# A nanobody interface with a serralysin-type domain

The target was a peptidase M10 serralysin C-terminal domain-containing protein from Alphaproteobacteria, possibly a single domain of it. The binder was a 122-residue nanobody.

Target sequence: MGNAGANTLNGGAGADLLYGRAGNDTFVFSTALGSSNIDRLTDFAADDTIQLARDGFTALSAGDLASSAFKDLGNTGAVVDSNDRILYNHDTGALSYDADGSGTAKTAIQFAVIDTKVMLTHADFLVA

Starting nanobody: QVQLVESGGGSAQPGGSLRLSCAVSGSLSGIIAAGWFRQAPGKQRELVARINAEDGSRNYADSVKGRFTISRDNGWNTVYLQSNSLKPEDSAVYYCNVKKLDPSRLSFLHYWGQGTQVTVSS

This is the structural model for those sequences.
């Protein structure tokens, strides 16, 4: 059981509700496989972190997510290109992974929903 | 280690301005982002503004967009928040935050200042 401080939460397989509480929480995603693995982050705050496990997100380099690998589709004029791997839509909260670099959101696989729909940038993601 | 000291808080009338400063000292290598958060009584701490190190991009909460401007000196030694057109809803303790990637590249490190109070009369 995590406390009110910094906690680490793992969604695992399946569609889960993740509830991080207060503090600088880290939400770990170890798989980005089909729609049955979509987790909902019900209280994600701007000072929390999304951790993408390298063994599930194999197209990403370890460390902080490169700015070229992230796109927020909710931003006016957003255009997905072949470098974009992590796609977020702050209007819906949807968070998706494009493993093959197709340059289109249609082939990306959603792995989470950010219920709070907070503004995210590449700096909120850690590939570890 | 990073130490952060905020200053520039205080009282303002609606429509007024305050310039917040965050003095950053210690080890500055590995900074990936710096920003300002605020916390009003009974509320969760919220992001106000952020500068990202990789591309220099700046992000603002919708509630402050167009009114607040985040900036920094040529290094990371000082981070500023120019807070214009202040509203009573902006009253909060404002915290400077620095995020670093640790040398192992396996975790983020968060550093916080002590906070500076901003009070906008209603």
């Amino acid at each position: 059981m995590g406390n009110a401080g910094a906690n680490t939460l793992n969604g695992g397989a399946g569609a889960d509700l993740l509830y991080g509480r207060a503090g600088n929480d880290t939400f770990v995603f170890s798989t980005a496989l089909g729609s049955s693995n979509i987790d909902r982050l019900t209280d994600f705050a701007a000072d929390d972190t999304i951790q993408l496990a390298r063994d599930g997100f194999t197209a990403l380099s370890a460390g902080d997510l490169a700015s070229s690998a992230f796109k927020d589709l909710g931003n006016t004029g957003a255009v997905v290109d072949s470098n974009d791997r992590i796609l977020y839509n702050h209007d819906t909260g949807a968070l998706s992974y494009d493993a093959d670099g197709s340059g289109t959101a249609k082939t990306a696989i959603q792995f989470a929903v950010i219920d709070t729909k907070v503004m995210l940038t590449h700096a909120d993601f850690l590939v570890a | 280690q990073v130490q952060l000291v905020e200053s520039g808080g205080g009282s303002a009338q609606p429509g007024g301005s305050l310039r917040l400063s965050c003095a950053v000292s210690g080890s500055l290598s590995g900074i990936i982002a710096a920003g300002w958060f605020r916390q009003a009584p009974g509320k969760q701490r919220e992001l106000v503004a952020r500068i990202n190190a990789e591309d220099g991009s700046r992000n603002y909460a919708d509630s402050v967009k167009g009114r607040f401007t985040i900036s920094r000196d040529n290094g990371w030694n000082t981070v500023y928040l120019q807070s214009n057109s202040l509203k009573p809803e902006d009253s909060a303790v404002y915290y400077c935050n620095v995020k670093k990637l640790d040398p192992s590249r396996l975790s983020f490190l968060h550093y916080w200042g002590q906070g500076t109070q901003v009070t906008v009369s209603s």

Numbering ran sequentially along each chain, without an antibody scheme. The site joined three stretches of the target, around Ala46, from Ala62 to Ser68, and from Met119 to Ala128, and included the acidic Asp47, Asp64 and Asp124. All structures and binding effects here were computed, not measured.

Each variant was built from, and compared with, the best design so far, called the reference.

## Around the three binding loops

The first variant swapped the binder's asparagine 59 to tyrosine in CDR2, where the asparagine had rested against target Thr121. The swap left predicted binding about the same. Tyr59 also reached target Met119, but the wider contact apparently added little.

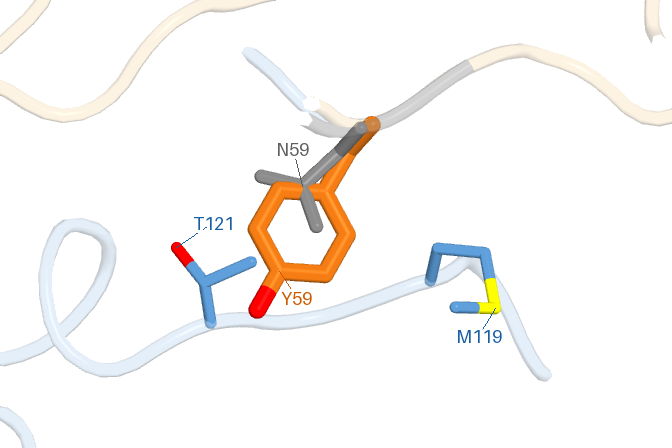
Asparagine 59 (old side chain, gray) to tyrosine (new, orange), with target Met119 and Thr121 in blue. Only one of the repeated predictions is pictured each time, with dashes for its possible hydrogen bonds; the discussion ignores those that don't recur across predictions.

In CDR1, isoleucine 32 to lysine replaced a side chain lying against target Asp64. Modelled binding was diminished. Lys32 kept that contact and formed a salt bridge with Asp64, which may not have repaid the cost of stripping water from the charges.

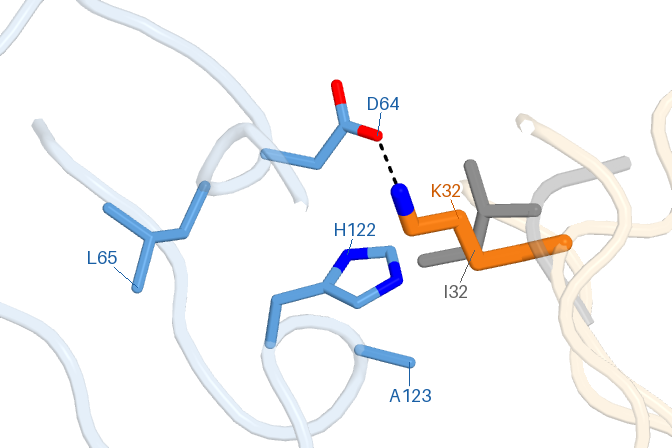
Isoleucine 32 to lysine, with target Asp64, Leu65, His122 and Ala123.

In CDR3, leucine 101 to asparagine changed a residue that only grazed target Gly63, Asp64 and Leu126. This binder was predicted to be far looser than the reference, and it could not be placed reliably on the target. Such light contacts hardly explained the loss; perhaps a hydrophobic side chain here supported the loop's shape.

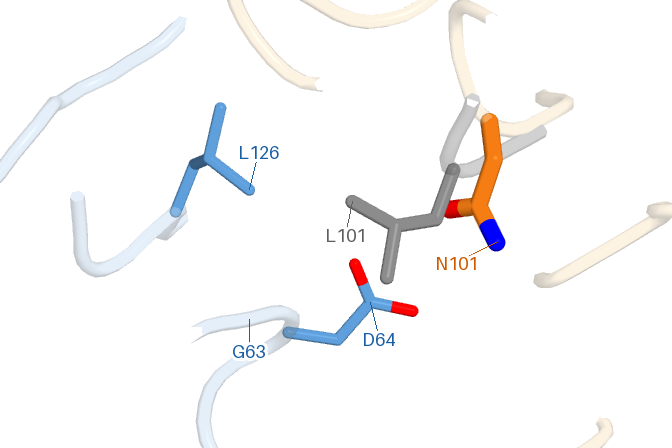
Leucine 101 to asparagine, with target Gly63, Asp64 and Leu126.

## CDR2 facing target Ser67, Thr121 and His122

Next came glutamate 54 to aspartate. The glutamate had touched target Ala66 and hydrogen-bonded to the backbone and side chain of Ser67, while sitting near the like charge of Asp64. The swap boosted predicted binding, and this variant became the reference. Asp54 kept the Ser67 bonds without approaching Asp64, so reduced repulsion may have helped. Binder Ile32 also gained contact with target Ala123, while binder Phe37 and His110 lost contacts.

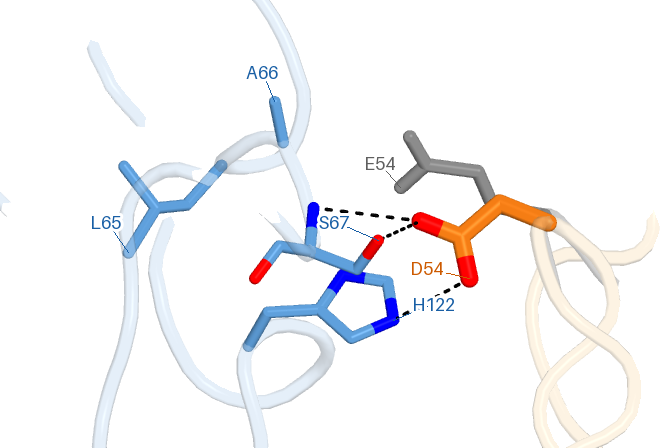
Glutamate 54 to aspartate, with target Leu65, Ala66, Ser67 and His122.

Asparagine 59 to histidine altered a residue that now lay against both target Met119 and Thr121. Computed binding was preserved. His59 met the same partners, suggesting, as tyrosine had, that a ring fitted here without contributing much.

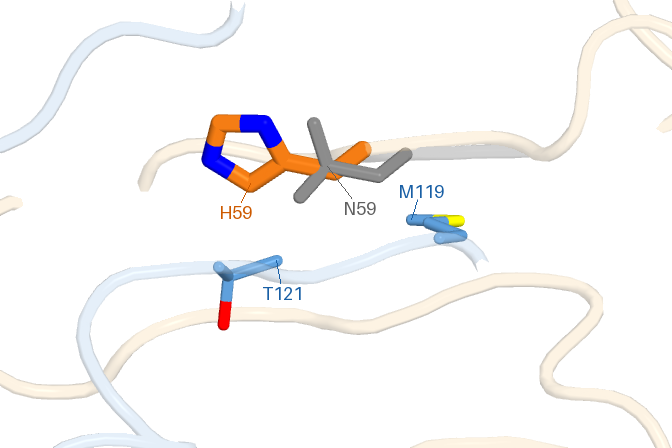
Asparagine 59 to histidine, with target Met119 and Thr121.

Aspartate 55 to tryptophan replaced a CDR2 residue that merely brushed target Ser67. The variant was expected to bind far more loosely than the reference. Trp55 was equally peripheral, so direct contacts did not explain the result. Aspartate often stabilizes tight turns, and a bulky ring may have disturbed the loop.

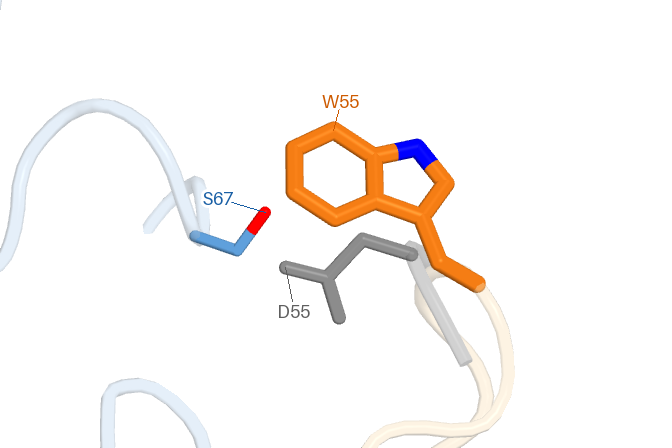
Aspartate 55 to tryptophan, with target Ser67.

Asparagine 52 to aspartate put a charge on a CDR2 side chain that leaned on target His122. The swap made no clear difference to predicted binding. Asp52 kept that contact and hydrogen-bonded to target Thr121 and His122, a gain possibly offset by bringing negative charge to an acidic surface.

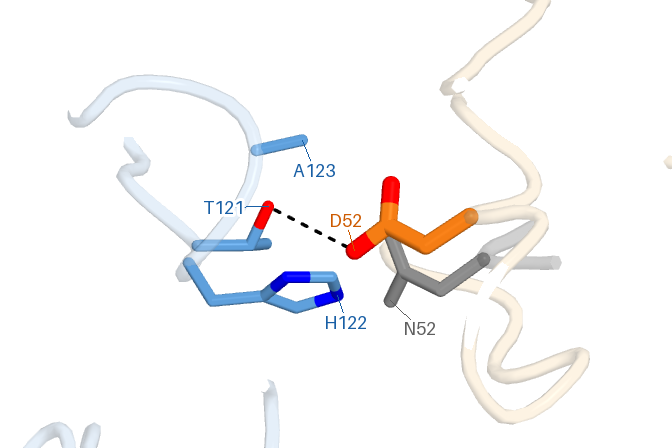
Asparagine 52 to aspartate, with target Thr121, His122 and Ala123.

## Near target Met119 and Leu126

One variant combined asparagine 59 to glycine with leucine 106 to valine in CDR3. Asn59 had contacted target Met119 and Thr121, while Leu106 skimmed target Gly63, Leu126 and Ala128. Modelled binding was diminished. Gly59 retained only a faint touch on Met119, and Val106 settled against Leu126. Lost packing or added flexibility at the glycine was plausible, but neither swap was tested alone.

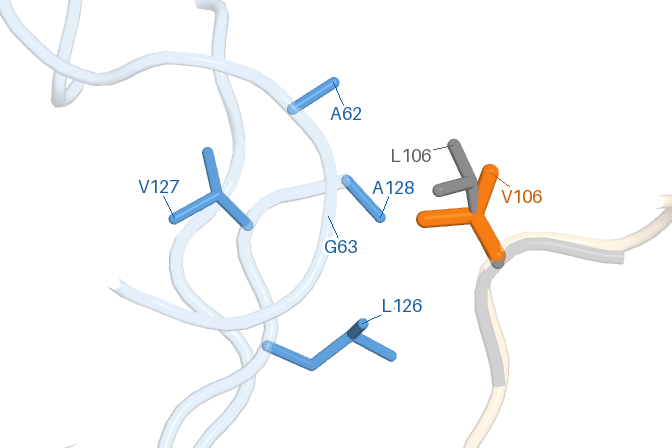
Leucine 106 to valine, with target Gly63, Leu126 and Ala128.

Leucine 101 to isoleucine changed the branching of a side chain that now rested on target Gly63. The binder was predicted to be on par with the reference. Ile101 made only glancing contact with target Asp64 and Leu126, suggesting that hydrophobic character mattered more than exact fit.

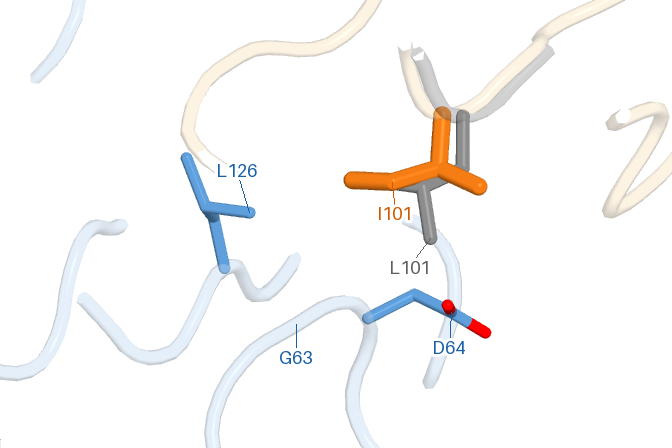
Leucine 101 to isoleucine, with target Gly63, Asp64 and Leu126.

Leucine 101 to phenylalanine brought a ring to the same contact with target Gly63. Expected binding stayed about level. Phe101 covered target Gly63, Asp64 and Leu126, but the extra packing brought no evident reward. Of the residues tried here, only polar asparagine had been poorly tolerated.

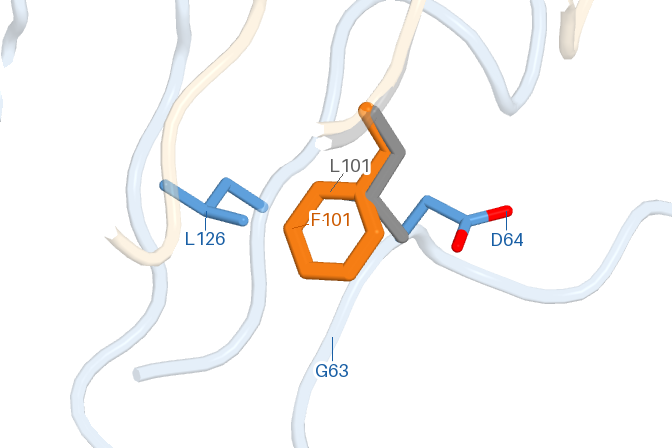
Leucine 101 to phenylalanine, with target Gly63, Asp64 and Leu126.

## Around target Asp124

Arginine 50 to threonine shortened a CDR2 residue that formed a salt bridge with target Asp124 and both touched and hydrogen-bonded to Thr121. Computed binding was diminished. Thr50 scarcely reached Thr121, and the salt bridge was gone. The position probably needed arginine's reach and charge.

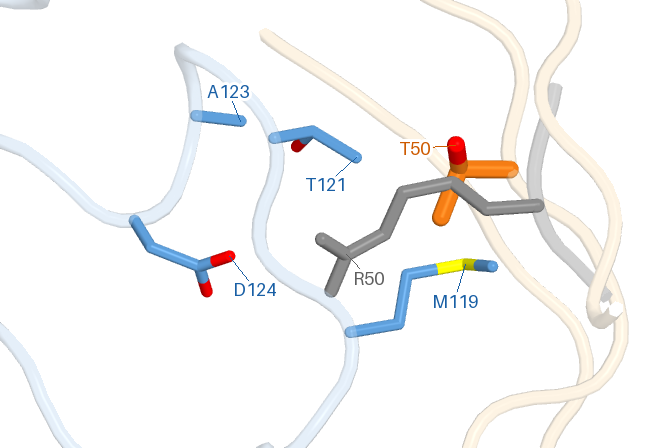
Arginine 50 to threonine, with target Met119, Thr121, Ala123 and Asp124.

A CDR3 variant paired lysine 99 to arginine with proline 103 to arginine. Lys99 had a salt bridge to target Asp124 and a hydrogen bond to the backbone of Ala123; Pro103 had no lasting target contact. The binder was predicted to be tighter and became the reference. Arg99 kept lysine's interactions and added a hydrogen bond to the backbone of target Ala46, while Arg103 formed a salt bridge with target Asp64. Arginine's broad, charged tip can donate hydrogen bonds in several directions, which plausibly suited this surface, but the credit could not be divided between the swaps.

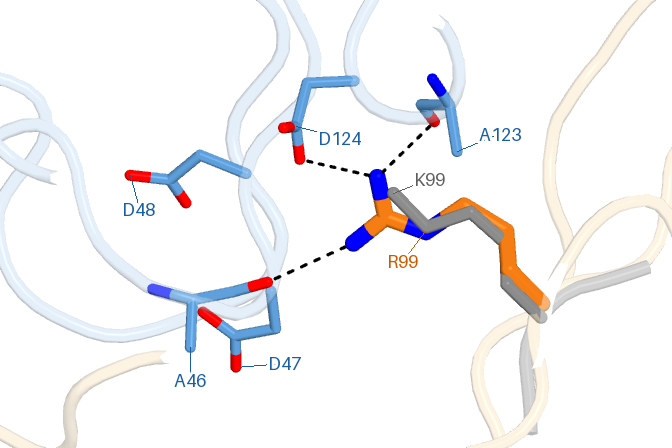
Lysine 99 to arginine, with target Ala46, Asp47, Asp48, Ala123 and Asp124.

## Along the CDR2 hairpin

Aspartate 54 to glutamate came together with asparagine 59 to proline. Asp54 had hydrogen-bonded to target Ser67, and Asn59 had touched target Thr121. The pair left predicted binding essentially unaltered. Glu54 kept the Ser67 bonds and reached target Ala66, Pro59 met Met119 and Thr121, and binder Arg50 lost its hold on Thr121. This time glutamate showed no close approach to target Asp64, so its earlier cost may have depended on its surroundings or been masked by proline.

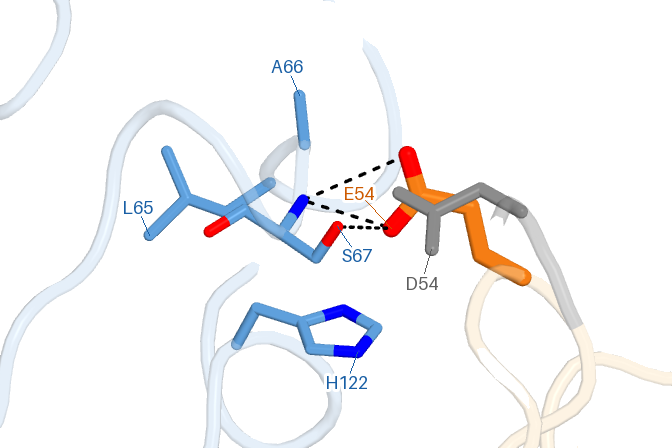
Aspartate 54 to glutamate, with target Leu65, Ala66, Ser67 and His122.

Serine 57 to arginine lengthened a residue that had hardly reached target Ser67. Modelled binding was enhanced, making this the reference. Arg57 lay against Ser67 and hydrogen-bonded to its backbone. New hydrogen bonds also joined binder Asn52 to Ser67 and the backbone of binder Ile32 to target His122. This network apparently outweighed the loss of binder Asp55's hydrogen bond to Ser67 and binder Arg103's salt bridge.

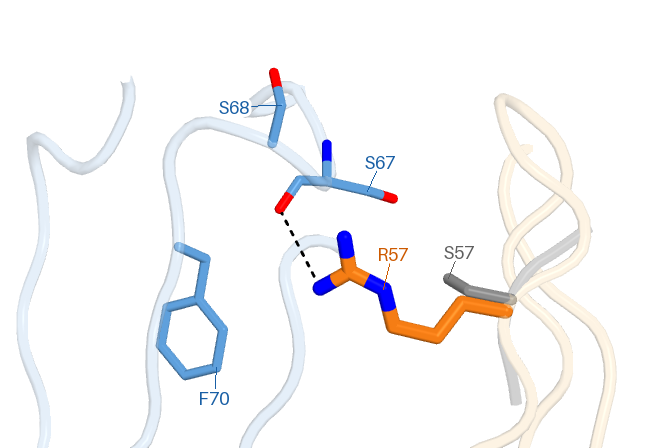
Serine 57 to arginine, with target Ser67, Ser68 and Phe70.

Asparagine 52 to leucine replaced an amide that now touched and hydrogen-bonded to target Ser67 and His122. The binder was predicted to be looser than the reference. Leu52 rested on target Thr121 instead, and the hydrogen bonds from binder Ile32 to His122 and binder Arg50 to Thr121 disappeared. Since aspartate had been tolerated earlier, the position seemed to need polarity.

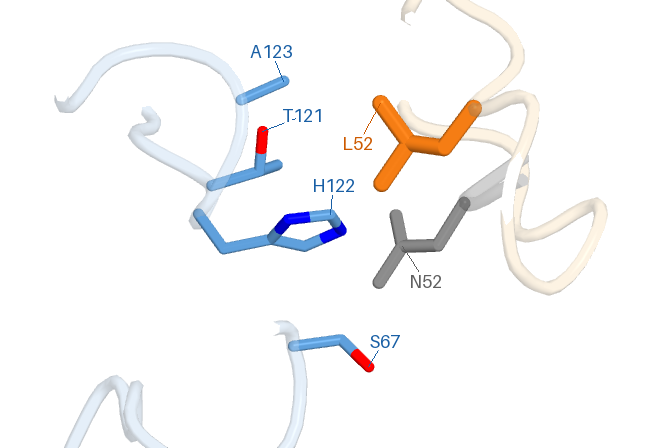
Asparagine 52 to leucine, with target Ser67, Thr121, His122 and Ala123.

Arginine 50 to lysine was combined with aspartate 54 to leucine. Arg50 had engaged target Thr121, Ala123 and Asp124, while Asp54 hydrogen-bonded to target Ser67. Together the swaps greatly impaired predicted binding, and no dependable model of the complex emerged. Leucine's side chain cannot form hydrogen bonds and lysine offers fewer than arginine, so either or both could have been responsible.

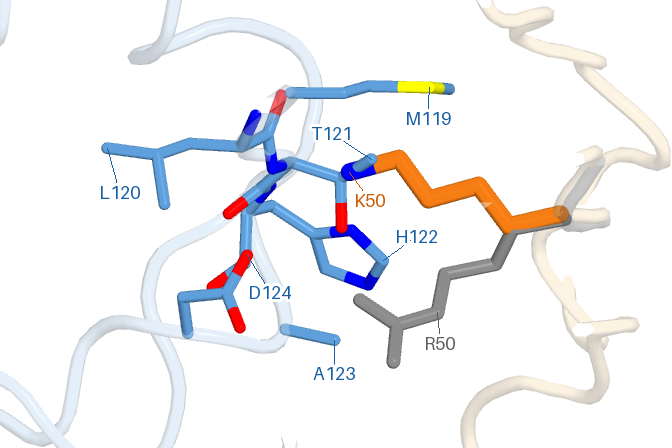
Arginine 50 to lysine, overlaid on the reference's pose, with target Met119 through Asp124.

## The whole interface

The best design was the reference that emerged from serine 57 to arginine. It also carried glutamate 54 to aspartate, lysine 99 to arginine and proline 103 to arginine. It was predicted to bind far better than the starting nanobody, and its interface was modelled with confidence.

Final nanobody: QVQLVESGGGSAQPGGSLRLSCAVSGSLSGIIAAGWFRQAPGKQRELVARINADDGRRNYADSVKGRFTISRDNGWNTVYLQSNSLKPEDSAVYYCNVRKLDRSRLSFLHYWGQGTQVTVSS

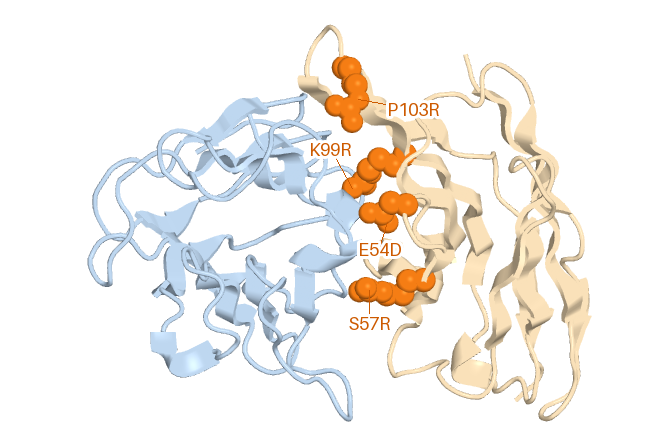
The final complex, with the target pale blue, the binder pale orange and side chains that differ from the start as orange spheres.

The predictions favored a binder that met target Asp124 with long, positive side chains, here Arg50 and Arg99, and surrounded target Ser67 with hydrogen-bonding partners: a compact polar residue at 52, aspartate at 54 and arginine at 57. They also favored a hydrophobic residue at binder position 101, whether leucine, isoleucine or phenylalanine, and isoleucine over lysine at 32. Position 59 was fairly permissive, and the contribution of Arg103 remained unresolved. Binder Phe108, against target Phe125 and Leu126, and binder Trp112, against target Ala46 and Asp47, supplied aromatic contacts that were never varied.

The predictions argued against threonine at binder position 50, leucine at 52, tryptophan at 55 and asparagine at 101. On this acidic site, an added salt bridge alone did not ensure better predicted binding; the favored variants that introduced arginine also gained hydrogen bonds to the target's backbone.